The target is the nucleoside-triphosphatase THEP1 from Thermococcaceae.

Target sequence: MALRIFVTGPAGVGKTTLVERVAREVDRWGYIVGGVITREVRRGGRRIGFKITALDTGEEGTLASLRGTSHLPGVPFGKYVVHVDEIERVAVPAIRRAIVEADLIVIDEIGPMEYTSNEFIRAVGEVLKSEKPLLAVVHRKFIDRFRPLGEVHTLSFENRNAEFGIILDRVMKELKGIRG

Starting minibinder: EEEEEEEEEELEELKEELREFINRLNRFEEARLRKGNRSEDDKEKLEELRKSMERLKAILEELSFESENAIIVAFRLGAYEYNLEELIEEVEEE

Predicted starting complex, target first:
Amino acid sequence: MALRIFVTGPAGVGKTTLVERVAREVDRWGYIVGGVITREVRRGGRRIGFKITALDTGEEGTLASLRGTSHLPGVPFGKYVVHVDEIERVAVPAIRRAIVEADLIVIDEIGPMEYTSNEFIRAVGEVLKSEKPLLAVVHRKFIDRFRPLGEVHTLSFENRNAEFGIILDRVMKELKGIRG
Amino acid sequence: EEEEEEEEEELEELKEELREFINRLNRFEEARLRKGNRSEDDKEKLEELRKSMERLKAILEELSFESENAIIVAFRLGAYEYNLEELIEEVEEE
């Protein structure tokens, strides 16, 4: 079975930082990393939305914006508008390309905003049916559905550096083809 | 054989009810933003939405799901349940 690592934990604990560090190290060793990363967009210290970045191409899209701050179409989601067309333009193709082209697929985040898109849900399912190693950040709302499918790593402020080392070691062993 | 067909019909009905729920939630969120803070009216409307979500969850729990469509519906329901939970917390903090 292909490696499946699911990272979860409180907001702001460093989940995105961890998966970015792993992706950089994997790339430095000459492996191809694909998929998508999500980052906050801030203006004057205030969070105004979220952007998604395709790891293979660097293409960016707007996952969500505060209501009234963007002309892009989308669906209401709390104080944000989620831009489903942007998810499907940037994130879904990045994930699908990664199934074909990448050595490691990174998905940050499998969460409620992303899951307003049926195509995003389908793309994650396609990854799970593939033989490609997956490193994903999974929102607490969904973690129980993913727990039986792989290894769950719950980050805290105290353990996040140790968890980076453990996760990186696991990923590198898989990519090098070392099996016990 | 009749159980499979009955479950597919229930799944299609659940999909339609979820779509209707999403539309109601979206209309609530849009109206709330236009009107500003109206916490008493909002609490009643949110309670009706919460009851609707509980009914949808109950239907989902009765279905045995392994199809792609069923998995998609389950995840979509979870996403909007999360949205509703966050909105309820916001209104109660007002």

Every structure and outcome here is a computational prediction, not a laboratory measurement.

The first design changes the binder's glutamate 29 to valine, leucine 60 to isoleucine and arginine 76 to serine. Glu29 forms a salt bridge with target Arg67 and a hydrogen bond to the target's Gly78 backbone. Arg76 lies against target Thr116, Asn118 and Ile121, while Leu60 has no lasting contact. For this variant, predicted affinity declines sharply. No reliable bound arrangement emerges, so contacts cannot show which edit is responsible. The starting sequence remains the template, the best design so far.

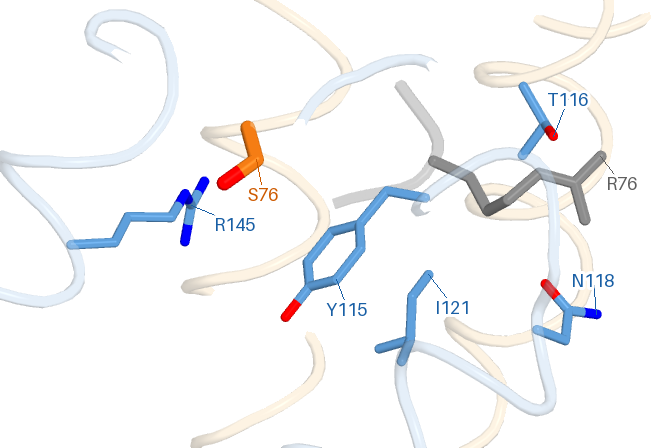
Arginine 76 to serine, overlaid on the earlier pose near target Thr116, Asn118 and Ile121, with the old side chain gray, the new one orange and target residues blue. Only one of the repeated predictions is pictured each time, with dashes for its possible hydrogen bonds; only those that persist from model to model count as bonds in the text.

Next come glutamate 29 to glutamine and phenylalanine 75 to glycine. Glu29 pairs with target Arg67, and Phe75 rests against target Tyr115, Ile121, Phe142, Arg145 and Phe146. Given these edits, the design is expected to surpass the template in binding, and it takes over that role. Gln29 and binder Asn83 now hydrogen-bond to the target's Pro76 backbone, while Gly75 only grazes the surface. Removing the ring may let the binder's third helix settle better, though neither edit is tested alone.

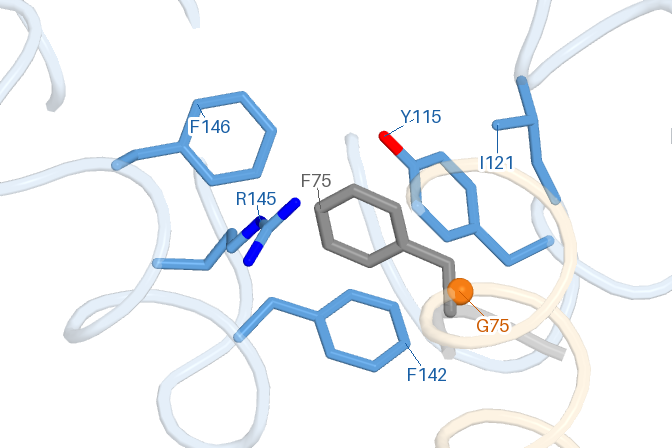
Phenylalanine 75 to glycine, beside target Tyr115, Ile121 and Phe142.

The third design changes arginine 76 to lysine, glutamate 81 to aspartate and tyrosine 82 to aspartate. Arg76 hydrogen-bonds to target Asn118, Glu81 brushes target Lys141, and Tyr82 sits against target Phe77, Pro112 and His139. This combination is likely a large setback. Lys76 keeps the hydrogen bond, Asp81 has no stable partner, and Asp82 forms a salt bridge with Lys141 but leaves Phe77 and His139. A charge pair seems a poor substitute for aromatic packing here.

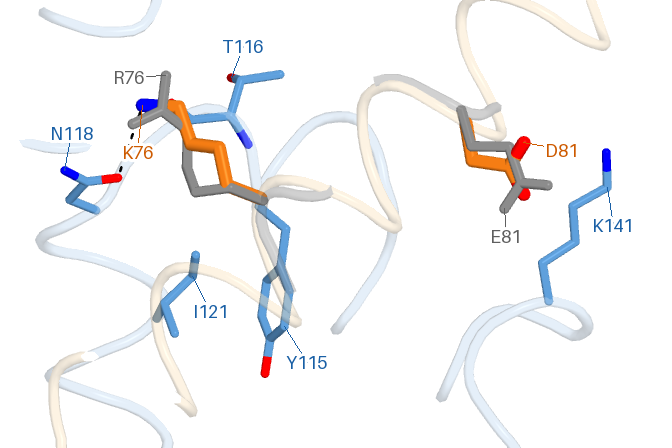
Arginine 76 to lysine and glutamate 81 to aspartate, with target Thr116, Asn118 and Lys141.

Now take glutamate 68 to methionine, alanine 79 to asparagine and glutamate 85 to methionine. Glu68 pairs with target Lys129, Ala79 nestles against target Pro112 and Tyr115, and Glu85 skims target Lys141. The predicted effect on binding is strongly negative. The binder cannot be placed with confidence. A larger, polar residue may not fit at position 79, although the lost salt bridge could also matter.

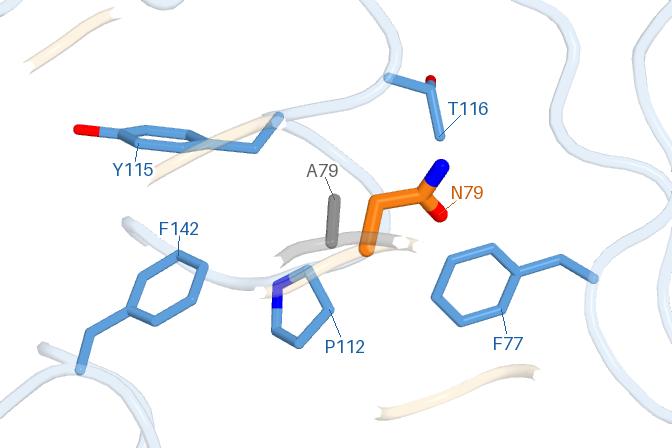
Alanine 79 to asparagine, near target Pro112 and Tyr115.

The fifth design combines isoleucine 72 to leucine, glycine 75 to isoleucine and alanine 79 to phenylalanine. Ile72 touches target Asn118 and Ile121, while Gly75 and Ala79 both face target Tyr115. For this variant, computed affinity falls steeply. No dependable pose results, plausibly because added bulk on successive helical turns holds the helix away from the target.

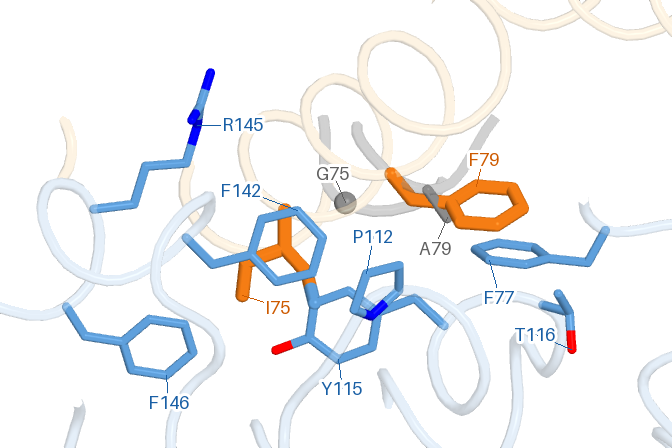
Alanine 79 to phenylalanine and glycine 75 to isoleucine, with target Pro112, Tyr115 and Phe142.

Consider glutamate 81 to aspartate with tyrosine 82 to lysine. Glu81 just reaches target Lys141, and Tyr82 contacts target Phe77, Pro112 and His139. Given this pair, the design is expected to fall short of the template in binding. Asp81 gains a salt bridge to Lys141, and Lys82 retains Phe77 and Pro112 but loses His139. Lysine's long carbon chain may partly replace the ring, which would explain a milder loss than with aspartate at 82.

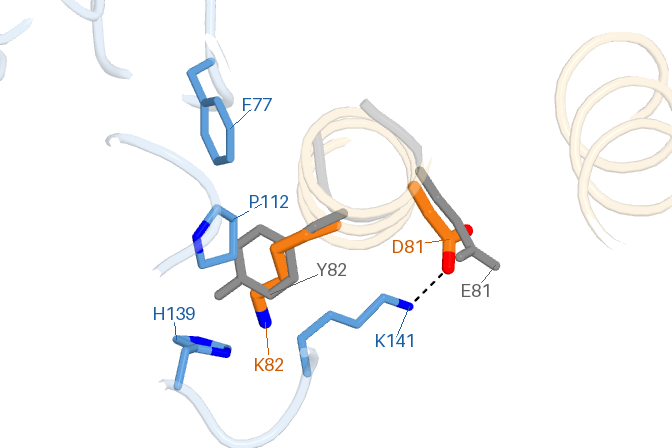
Tyrosine 82 to lysine and glutamate 81 to aspartate, with target Phe77, Pro112, His139 and Lys141.

The seventh design changes isoleucine 72 to tryptophan and arginine 76 to histidine. Both original residues lean on target Asn118 and Ile121. The pair is likely a major setback. Both replacements still reach Ile121, but neither touches Asn118, and the hydrogen bond to it disappears. Rigid rings may fit this target helix poorly.

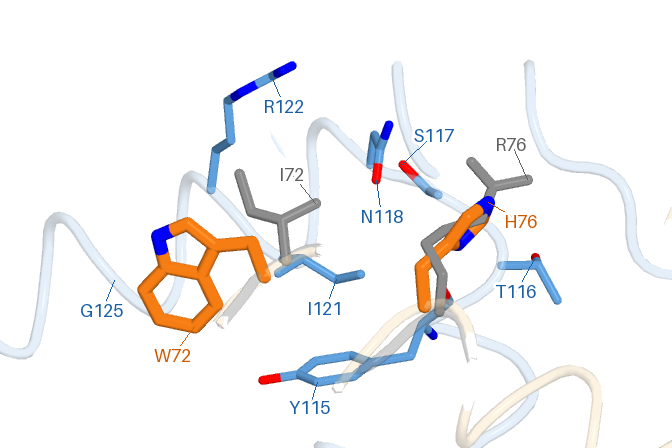
Arginine 76 to histidine and isoleucine 72 to tryptophan, near target Thr116, Asn118 and Ile121.

Next, alanine 79 to tryptophan accompanies glutamate 81 to aspartate. Ala79 meets target Pro112 and Tyr115, and Glu81 lightly touches target Lys141. The modelled effect on binding is strongly negative, with no trustworthy pose. Asp81 allowed a defined complex in earlier designs, so suspicion falls on the bulky tryptophan.

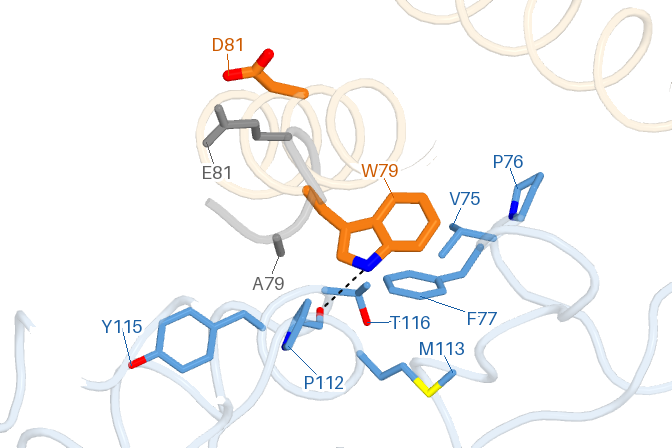
Alanine 79 to tryptophan and glutamate 81 to aspartate, with target Phe77, Pro112 and Tyr115.

The ninth design starts from those same contacts, changing alanine 79 to glycine and glutamate 81 to glutamine. For this variant, predicted affinity drops a long way. Gly79 only skims target Phe77, Pro112, Tyr115 and Phe142, and Gln81 makes no lasting contact. Alanine's methyl group probably supplies useful packing and steadies the helix, though the second edit may contribute to the loss.

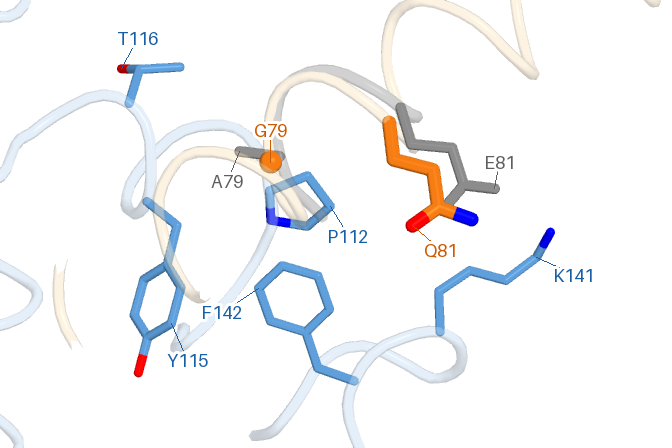
Alanine 79 to glycine and glutamate 81 to glutamine, near target Pro112, Tyr115 and Lys141.

Now come glutamine 29 to glutamate and tyrosine 82 to phenylalanine. Gln29 bonds to the target's Pro76 backbone, and Tyr82 lies on target Phe77, Pro112 and His139. Given these edits, the design is expected to roughly equal the template in binding, and neither is kept. Phe82 preserves the ring's contacts and adds target Lys141, suggesting that the hydroxyl is dispensable. Glu29 recovers its salt bridge with target Arg67, while binder Asn83 loses its bond to Pro76, perhaps an even trade.

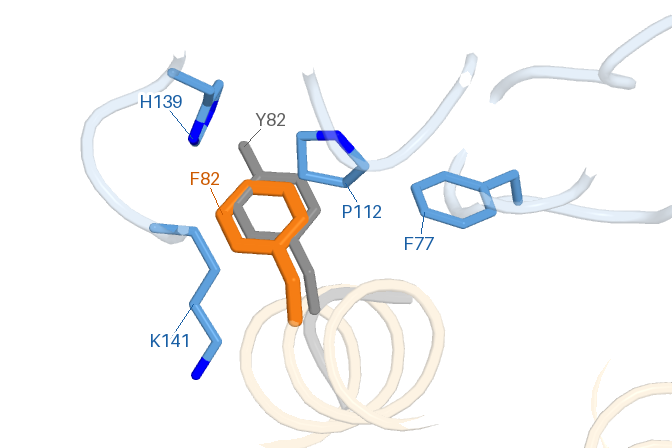
Tyrosine 82 to phenylalanine, among target Phe77, Pro112, His139 and Lys141.

The eleventh design changes isoleucine 72 to tyrosine and tyrosine 82 to serine. Ile72 adjoins target Asn118 and Ile121, and Tyr82 covers the patch around target Phe77. These edits are likely a severe setback. Tyr72 trades Asn118 for target Arg122, Ser82 misses target Phe77 and His139, and binder Asn26 leaves target Pro76. Too much bulk at 72, too little at 82, or both could be responsible.

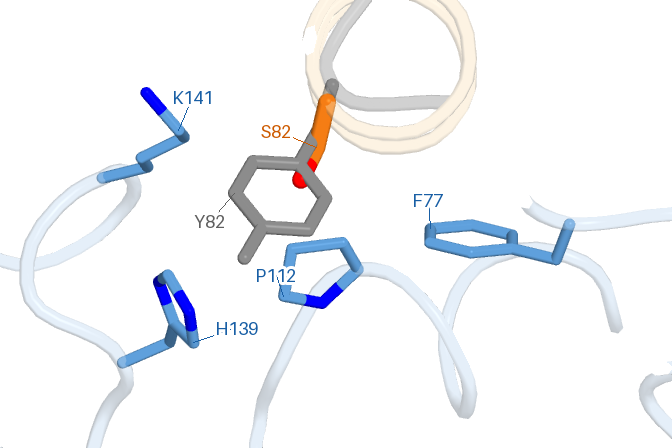
Tyrosine 82 to serine, with target Phe77, Pro112, His139 and Lys141.

Take next glutamine 29 to asparagine, leucine 33 to tyrosine and glycine 78 to methionine. Gln29 bonds to target Pro76, Leu33 rests on target Arg67, and the binder's Gly78 grazes target Phe142. The predicted effect on binding is about neutral, so the template stands. Tyr33 adds a hydrogen bond to the Arg67 backbone and Met78 lies against target Phe142 and Arg145, but the shorter Asn29 loses its hydrogen bond. Gains and losses may cancel.

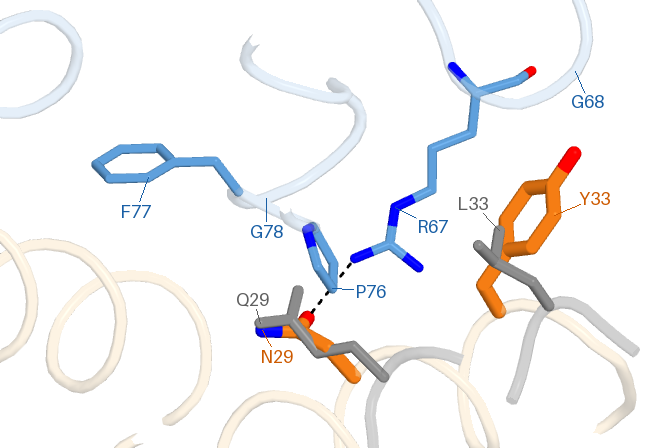
Glutamine 29 to asparagine and leucine 33 to tyrosine, beside target Arg67 and Pro76.

The thirteenth design pairs leucine 33 to tyrosine with isoleucine 72 to valine. Leu33 touches target Arg67, and Ile72 touches target Asn118 and Ile121. For this variant, predicted affinity improves, and both edits enter the template. Tyr33 stays on Arg67, Val72 adds target Arg122, and binder Ala79 reaches target Thr116, although binder Arg76 loses its Asn118 hydrogen bond and Ile121 contact. The smaller valine may seat the helix better, and tyrosine offers arginine a broad face, but their contributions cannot be separated.

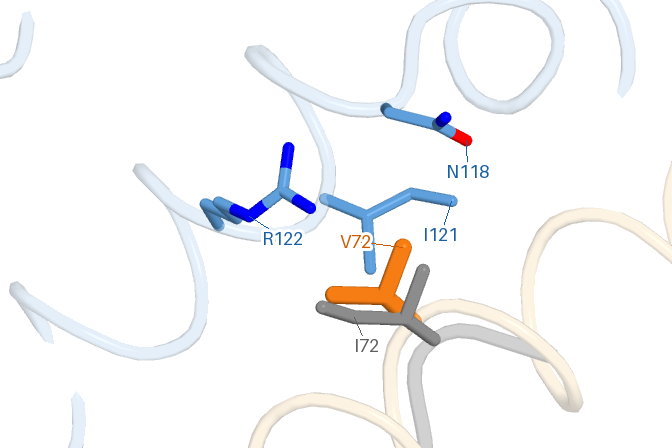
Isoleucine 72 to valine, near target Asn118, Ile121 and Arg122.

Then come isoleucine 59 to lysine, glycine 78 to methionine and asparagine 83 to leucine. Ile59 has no stable target contact, binder Gly78 brushes target Phe142 and Arg145, and Asn83 touches target Phe77 while bonding to the Pro76 backbone. Given these edits, the design is expected to bind better than the template, and all three are carried forward. Met78 now rests against Phe142 and Arg145, Leu83 keeps Phe77 without the hydrogen bond, and Lys59 stays off the interface. Binder Glu30 also gains a salt bridge with target Arg67. Added nonpolar packing plausibly helps, though Met78 brought no net gain in its earlier combination.

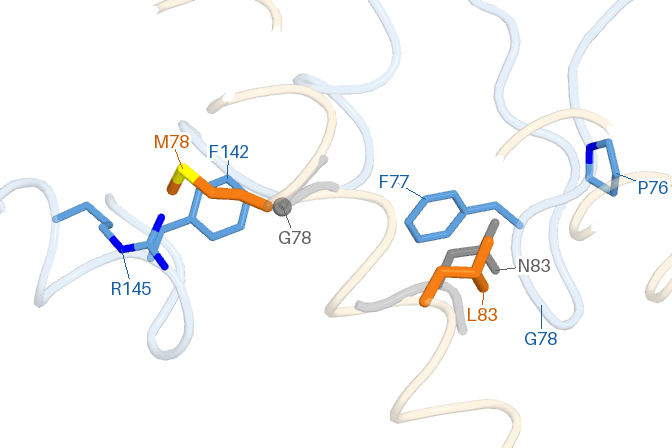
Asparagine 83 to leucine and glycine 78 to methionine, with target Phe77, Phe142 and Arg145.

The fifteenth design changes glutamate 47 to alanine and arginine 76 to valine. Glu47 has no regular target partner. In this template, Arg76 again contacts target Thr116, Asn118 and Ile121, with a hydrogen bond to Asn118. The pair is likely a wash, and is not kept. Val76 only brushes the target, which suggests that arginine's contacts contribute less than they appear to.

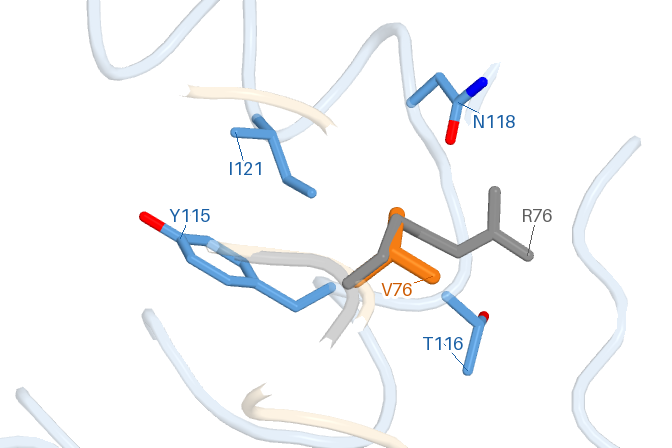
Arginine 76 to valine, near target Tyr115, Thr116, Asn118 and Ile121.

Now consider arginine 32 to tyrosine, arginine 34 to glutamate and asparagine 37 to alanine. None of these binder residues consistently touches the target. The computed effect on binding is about neutral, and the template is unchanged. The replacements also stay clear of the interface, which probably explains their small influence.

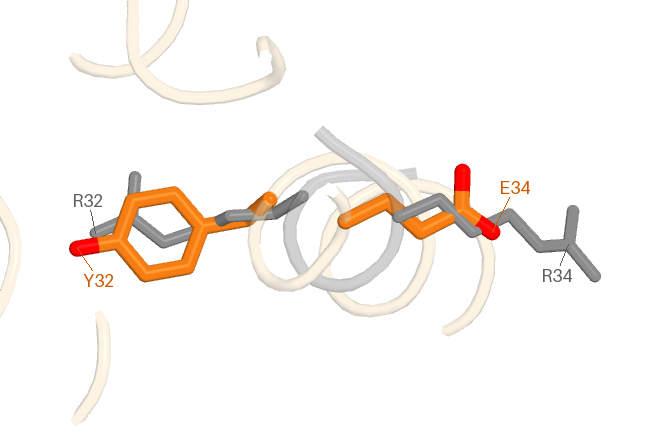
Arginine 34 to glutamate and arginine 32 to tyrosine, with no target residue near enough to draw.

The best design overall is the fourteenth, predicted to bind far better than the start and with a confidently modelled interface. It carries Gln29, Tyr33, Lys59, Val72, Gly75, Met78 and Leu83.

Final sequence: EEEEEEEEEELEELKEELREFINRLNRFQEARYRKGNRSEDDKEKLEELRKSMERLKAKLEELSFESENAIVVAGRLMAYEYLLEELIEEVEEE

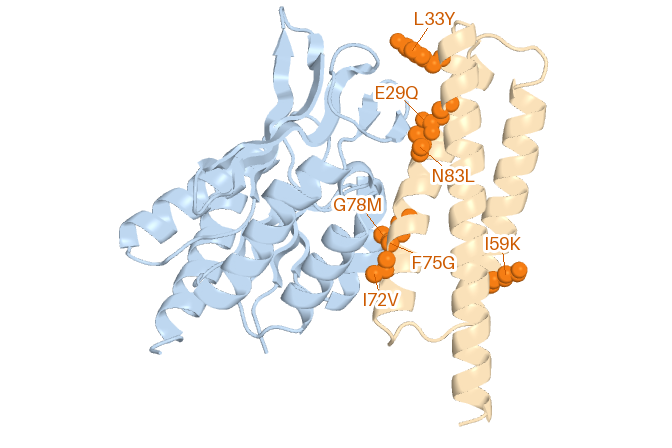
The whole final complex, with the target pale blue, the binder pale orange and side chains that differ from the start as orange spheres.

Against this target, the predictions favor a third helix with small side chains at 72, 75 and 79, although every lesson comes from combined edits. Valine suits position 72, against target Asn118, Ile121 and Arg122. Glycine suits 75, and alanine suits 79, against target Pro112 and Tyr115. Larger groups belong alongside: methionine at 78 for target Phe142 and Arg145, an aromatic ring at 82 for target Phe77, Pro112 and His139, and leucine at 83 for Phe77. Position 76 accepts arginine or valine.

On the first helix, the predictions favor glutamine or glutamate at 29, long enough to hydrogen-bond to the target backbone around Pro76 to Gly78, with binder Glu30 and Tyr33 engaging target Arg67. They argue against rings at 72, bulk at 75, either enlarging or removing the methyl group at 79, and exchanging the ring at 82 for a small or charged side chain.